# Designing a minibinder against a fungal VPS37 protein

The binder covers a mostly helical surface of a VPS37 C-terminal domain-containing protein from Agaricomycetes. Leucines and aromatic side chains form a hydrophobic stretch there, bordered by charged and polar groups. The binder has 68 residues and presents two helices to this surface.

Target: MQGTSTTVTENALAAEFPELSHLSREDLEDLLADPMYFQAIFHSLDRVKELYQGQAELGLANESIAKQNLAMQEDLYKLRAETKDAFDEAKALEARWAELEREQKEAYQATFLSSIPAHATEARYDGTGRPFRGSCVGIRSSLVL

Starting binder: MKKKKNDEEEKEEALLRVILRFPAYLRTLSDIFASGDAAAVAEARREAREGEENYDDYRRRRRRRRRR

Co-folded model of the target and the binder:
Amino acid sequence: MQGTSTTVTENALAAEFPELSHLSREDLEDLLADPMYFQAIFHSLDRVKELYQGQAELGLANESIAKQNLAMQEDLYKLRAETKDAFDEAKALEARWAELEREQKEAYQATFLSSIPAHATEARYDGTGRPFRGSCVGIRSSLVL
Amino acid sequence: MKKKKNDEEEKEEALLRVILRFPAYLRTLSDIFASGDAAAVAEARREAREGEENYDDYRRRRRRRRRR
């Protein structure tokens, strides 16, 4: 009966699993018969250890990225809090500005209306050259400023 | 033509049978790692630790069997 040569396949597979070259025929037959022994030898193989090592390296890289993400999350929370504080401060300044503007208009109207001189402009000064307060305004304009 | 087997040919046949199984197991393990299934990866790692423990035990048993 003609069989296919296994020399090429055996050489390629033996090169991938050099650990098996040291096992006796009895050990190899035990591998075929005993799943626990097969599992023990399988996990002792360099190819298998390299696979687990590669997975561990990916796990360490993922852990490093996760730590970086958590650090950025903390920074993001701080920036959000600072942004909220800045926005609230800006709103308070707008409210303060509106109040100051209203107070300025009221003070201007009160001073302007109460100091209109009856027969002379405000430019008439006392002997010291200071503006004369208490002059009456004879001309009344509307509340138009 | 009569085919003659010897101990070396029997070992080569057993070796071939063993290593033909390993690619399927390696593929299964690679698929588990590619899946990103943390539970499957943890189970595979547990099996690796058990395999290392069993390896030492089988080395001791092999020495006892040889003495018989």

All structures and outcomes here are computed, not measured. Each step mutates the reference, meaning the best binder so far, and its mutations are carried forward only if the variant outperforms that reference.

## 1. F33→R/Y55→W

What do arginine in helix 1 and tryptophan in helix 2 do?

Result: The predicted effect is strongly negative. Binder F33 originally rests against target L51, Y52 and Q55, and binder Y55 against target A40 and I41. Charge or extra bulk may disrupt these patches, but the variant cannot be placed reliably.

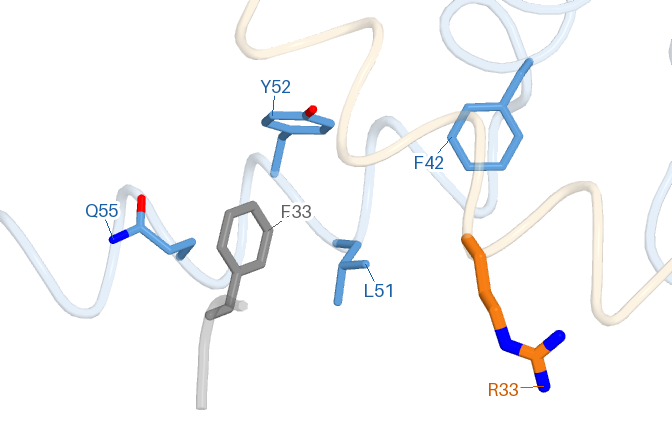
F33→R, overlaid on the earlier pose, near target L51, Y52 and Q55, with the old side chain gray, the new one orange and target residues blue. Only one of the repeated predictions is pictured each time, with dashes for its possible hydrogen bonds; the text counts only contacts that most of the models share.

## 2. F33→N/R45→Y/E47→D

How does asparagine in helix 1 fare with two helix 2 mutations?

Result: The variant underperforms badly in silico. Its pose is again uncertain. Binder E47 is peripheral and R45 contacts target Y52 and Q55, but the suspect shared with step 1 is the missing F33 ring.

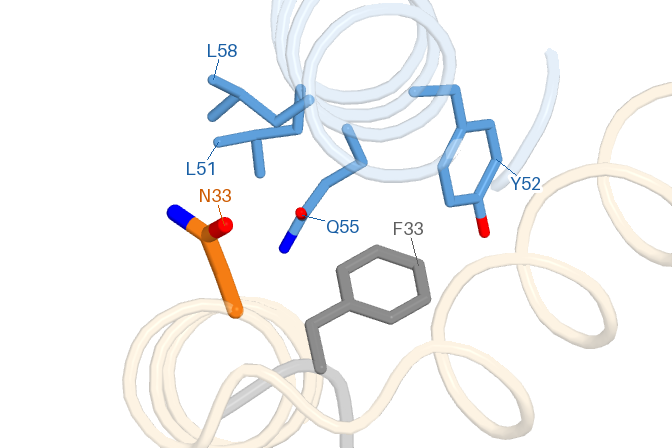
F33→N near target L51, Y52 and Q55.

## 3. K11→R/Y25→R

What follows from two arginines in helix 1?

Result: The modelled interface improves, giving a new reference. Binder R11 keeps lysine's hydrogen bond to the target L23 backbone and adds one to S21, plausibly because guanidinium offers more donors. Binder R25 retains target F42 but loses F38. Helix 2 contacts also shift, so the credit cannot be assigned.

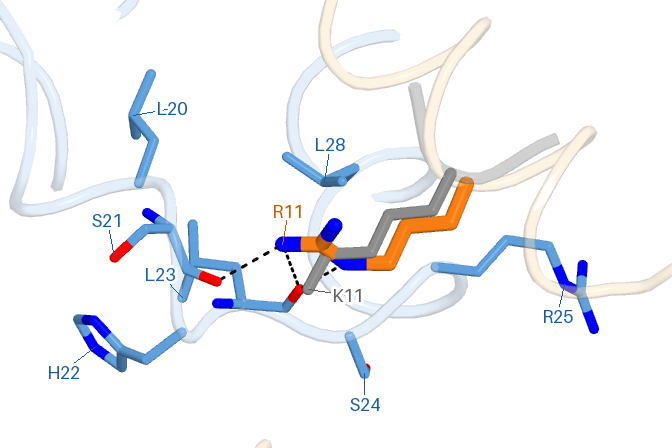
K11→R near target S21, L23 and R25.

## 4. R11→K/F22→M

What if helix 1 regains lysine and takes a methionine?

Result: The predicted effect is neutral, and the reference stays. Binder K11 loses the backbone hydrogen bonds, while M22 reaches the same target residues as phenylalanine: F17, L20, F38, F42 and L45. This hydrophobic pocket apparently needs no ring.

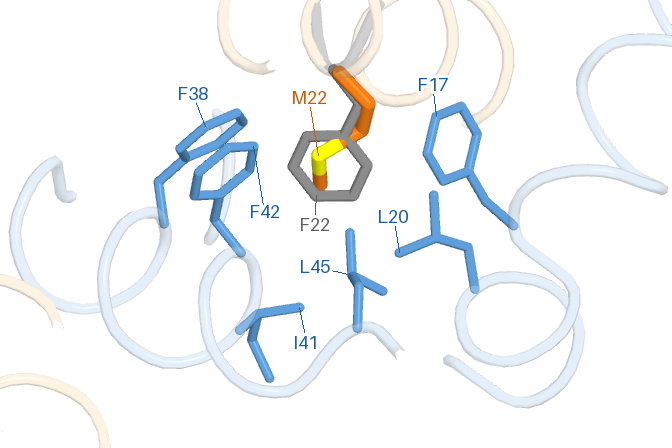
F22→M among target F17, L20, F38, F42 and L45.

## 5. F22→I/L26→E/R45→Y

How do isoleucine and glutamate in helix 1 combine with tyrosine in helix 2?

Result: The combination is computed to be favorable and becomes the reference. Binder I22 keeps the pocket contacts except target L20. Where leucine offered only nonpolar contact, binder E26 forms a salt bridge with target R47. Binder Y45 lies against target Y52, without arginine's hydrogen bonds. The new charge pair may help, but it is not isolated.

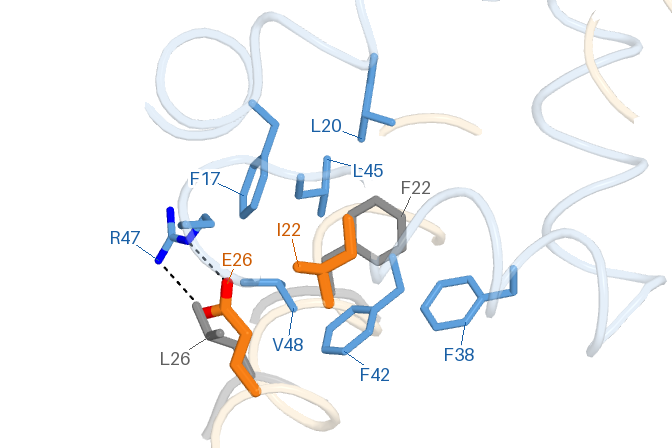
F22→I/L26→E near target F17, F38, F42 and R47.

## 6. P23→L/R25→Q/L29→T

What happens when three nearby helix 1 positions change?

Result: The variant outperforms the reference in silico and replaces it. Binder L23 touches target F17 as proline did, and may steady the helix. Binder Q25 gives up target F38 but hydrogen-bonds to Q39. The smaller binder T29 exchanges target F42 for L51 while keeping Y52. Any of these could contribute.

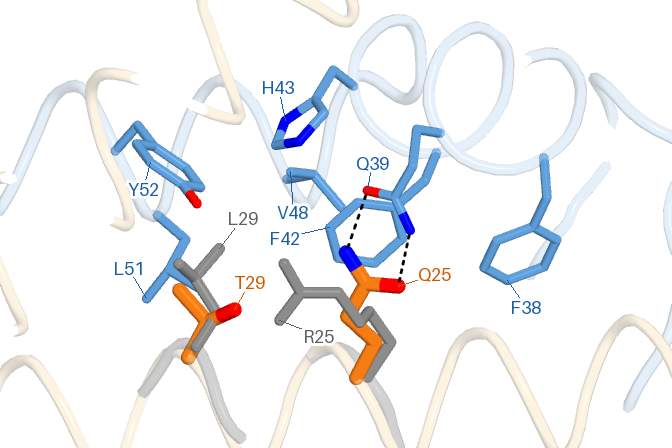
R25→Q/L29→T near target Q39, F42, L51 and Y52.

## 7. D7→P/Q25→R/Y45→R

What does an early proline do alongside an arginine in each helix?

Result: The modelled interface holds level, so the reference stands. Binder P7 forfeits a salt bridge with target R25, binder R25 loses the bond to target Q39, and binder R45 leaves target Y52 to hydrogen-bond with Q55. New backbone bonds elsewhere may compensate.

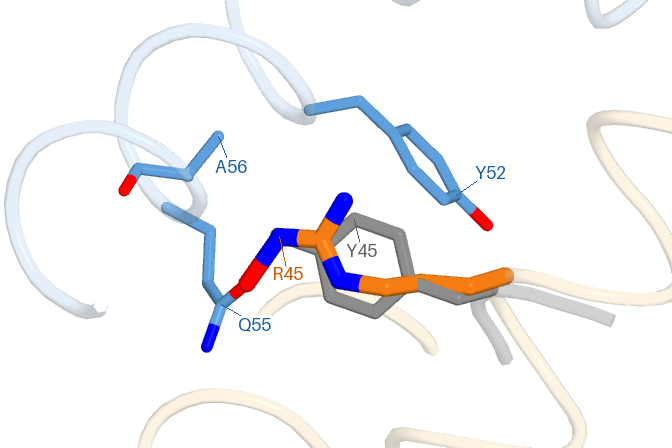
Y45→R near target Y52, Q55 and A56.

## 8. L15→I/E47→V/A48→H

How do two branched side chains and a histidine fare?

Result: The computed outcome is about the same, and the mutations are dropped. Binder I15 keeps target L28 but loses L20, which binder V18 and I19 pick up. Binder V47 remains peripheral. Binder H48 adds a hydrogen bond to target H43 and contact with K49, without net benefit.

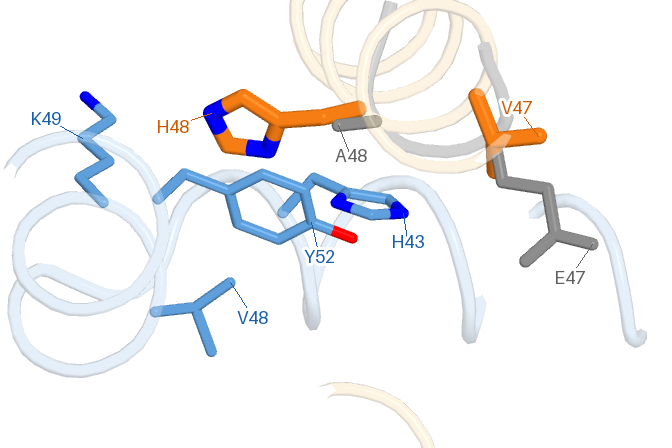
E47→V/A48→H near target H43, K49 and Y52.

## 9. D7→E/Q25→I/F33→Y

What comes of glutamate, isoleucine and tyrosine along helix 1?

Result: The modelled interface deteriorates sharply. Binder E7 preserves the salt bridge, I25 trades the target Q39 bond for F38 contact, and Y33 keeps phenylalanine's partners. However, binder A44 and Y45 lose their hydrogen bonds to target Y52. The added hydroxyl may disturb this corner, though the other mutations could share the blame.

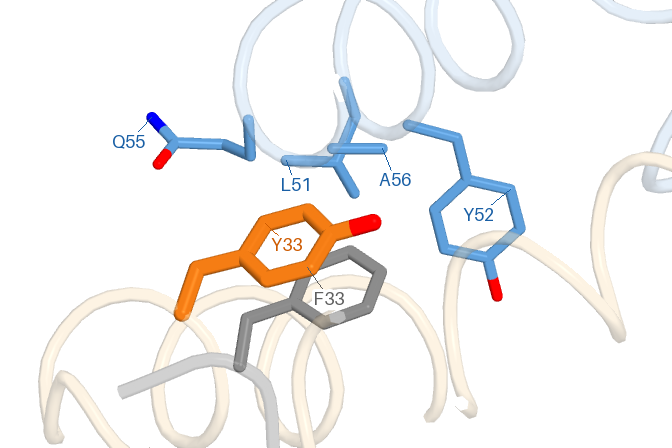
F33→Y near target L51, Y52 and Q55.

## 10. T29→S/F33→H/A48→G

What if side chains shrink on both helices?

Result: The set is computed to be highly unfavorable. Binder S29 loses target L51, binder H33 retains only target Q55, and binder G48 lets go of target H43 and Y52. The helix 2 bonds to Y52 vanish again, suggesting that this corner needs more nonpolar cover.

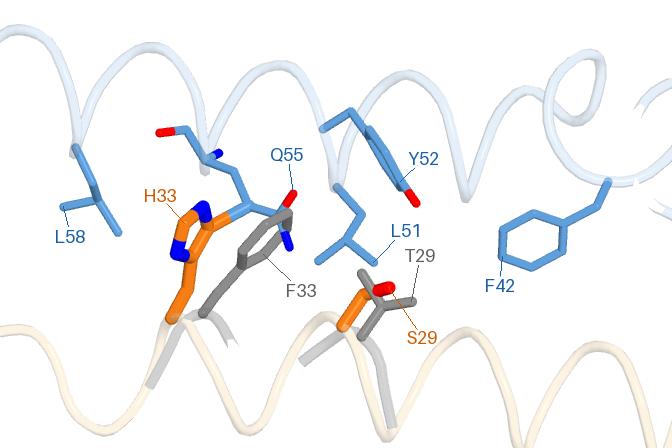
T29→S/F33→H near target L51, Y52 and Q55.

## 11. I22→F/T29→L/A48→G

How do two original helix 1 residues pair with glycine in helix 2?

Result: The variant matches the reference in silico and is not kept. Binder F22 adds target L20 and I41, L29 swaps target L51 for F42, and G48 only grazes the surface. Glycine is tolerated here, so it seems unlikely to explain step 10 alone.

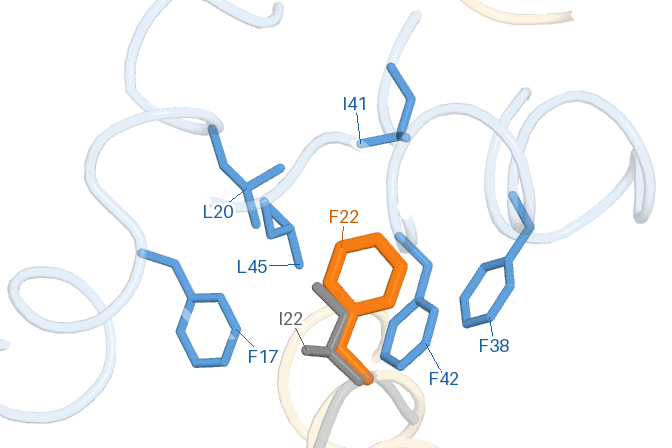
I22→F among target F17, L20, F38, I41 and F42.

## 12. V18→Y/I19→V

What if one helix 1 residue grows while its neighbor shrinks?

Result: The predicted effect is negative. Binder Y18 keeps target L28, L31 and L32, adds L20, F38 and I41, and hydrogen-bonds to the F38 backbone. Binder V19 still meets target L13 and F17. These richer contacts do not explain the decline, although crowding by the ring is possible.

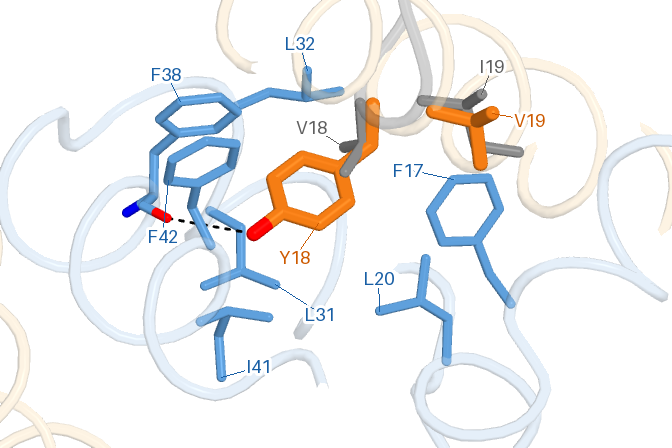
V18→Y/I19→V near target F17, L31, L32 and F38.

## 13. V18→Y/L23→F/Y58→A

What does adding rings to helix 1 and removing one from helix 2 do?

Result: In silico, the variant underperforms by a wide margin. No dependable pose emerges. Extra bulk beside the target's leucines and F17 may fit poorly, and alanine probably cannot replace binder Y58 against target Y37.

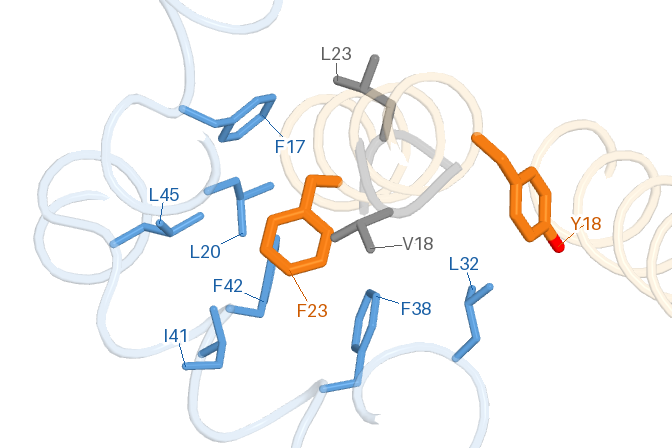
V18→Y/L23→F near target F17, L32 and F38.

## 14. E10→L/R11→K/I22→T

How do leucine, lysine and threonine behave in helix 1?

Result: The predicted effect is negligible, leaving the reference in place. Binder L10 loses a salt bridge with target R25 but also removes a like charge near target E29, changes that may cancel. Binder K11 drops the backbone bonds, and T22 keeps only target F17 and F42.

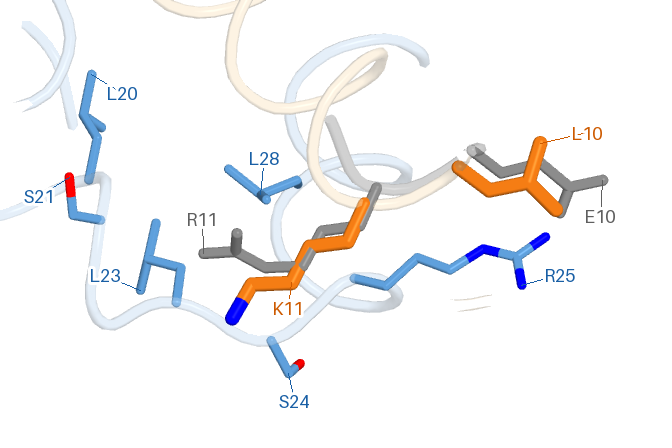
E10→L/R11→K near target S21, L23, R25 and L28.

## 15. F33→Q/V41→A/N54→D

What about glutamine in helix 1 with two small helix 2 changes?

Result: The modelled interface deteriorates greatly. Binder positions 41 and 54 had only marginal contacts to lose. Binder Q33 abandons target L51 and Y52, and the helix 2 bonds to Y52 disappear, again implicating the loss of phenylalanine.

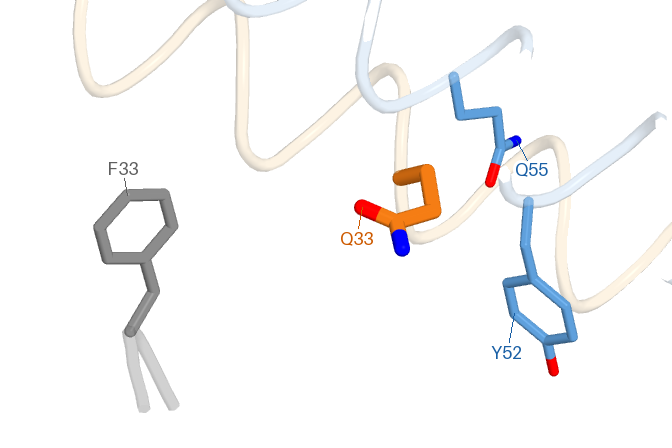
F33→Q near target Y52 and Q55, with the old binder overlaid on the new pose.

## 16. E10→D/I22→V/E26→R

What follows from two shorter side chains and a charge reversal in helix 1?

Result: The computed outcome is essentially unchanged, and the reference remains. Binder D10 scarcely reaches target R25, while V22 keeps isoleucine's partners. Binder R26 touches target F42 and sits near the like-charged R47, so the salt bridge from step 5 appears dispensable.

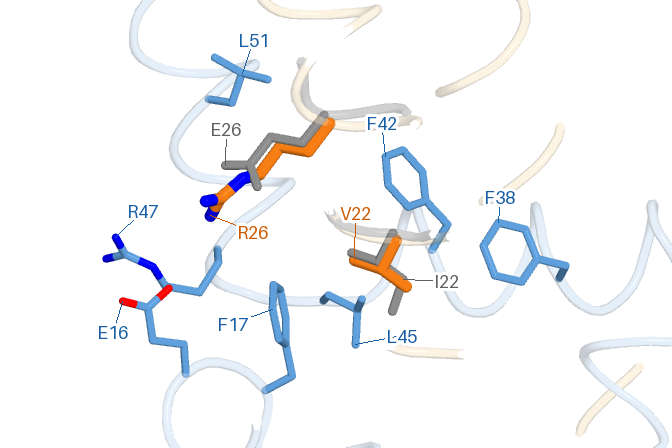
I22→V/E26→R near target F17, F42 and R47.

## What this target wants

The best design comes from step 6 and carries K11→R/F22→I/P23→L/Y25→Q/L26→E/L29→T/R45→Y. It far outperforms the start in silico, with a confidently predicted interface.

Final binder: MKKKKNDEEEREEALLRVILRILAQERTTSDIFASGDAAAVAEAYREAREGEENYDDYRRRRRRRRRR

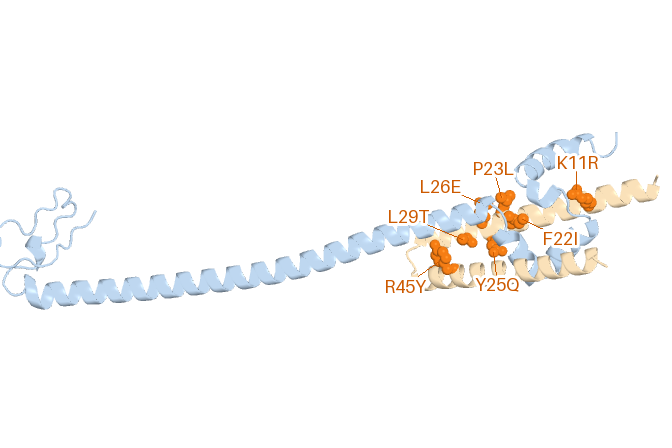
The final complex, with the target pale blue, the binder pale orange and side chains that differ from the start as orange spheres.

The predictions most consistently favor phenylalanine at binder position 33, against target L51, Y52 and Q55, with binder A44 and Y45 bonding to Y52 nearby. Every variant replacing F33 fares far worse, even with tyrosine, although each carries other mutations too.

Along helix 1, the models favor aliphatic residues at 15, 18, 19 and 23, covering target L13, F17, L20, L28, L31 and L32. Position 22 accepts varied nonpolar side chains, or threonine, against target F17 and F42. Position 29 takes threonine or leucine beside target Y52.

The polar contacts look more flexible. The best design uses R11 for backbone hydrogen bonds, Q25 for target Q39 and E26 for target R47, yet each can change without a net predicted loss. The predictions chiefly advise against replacing F33, loosening the contacts around target Y52, and placing tyrosine at binder position 18.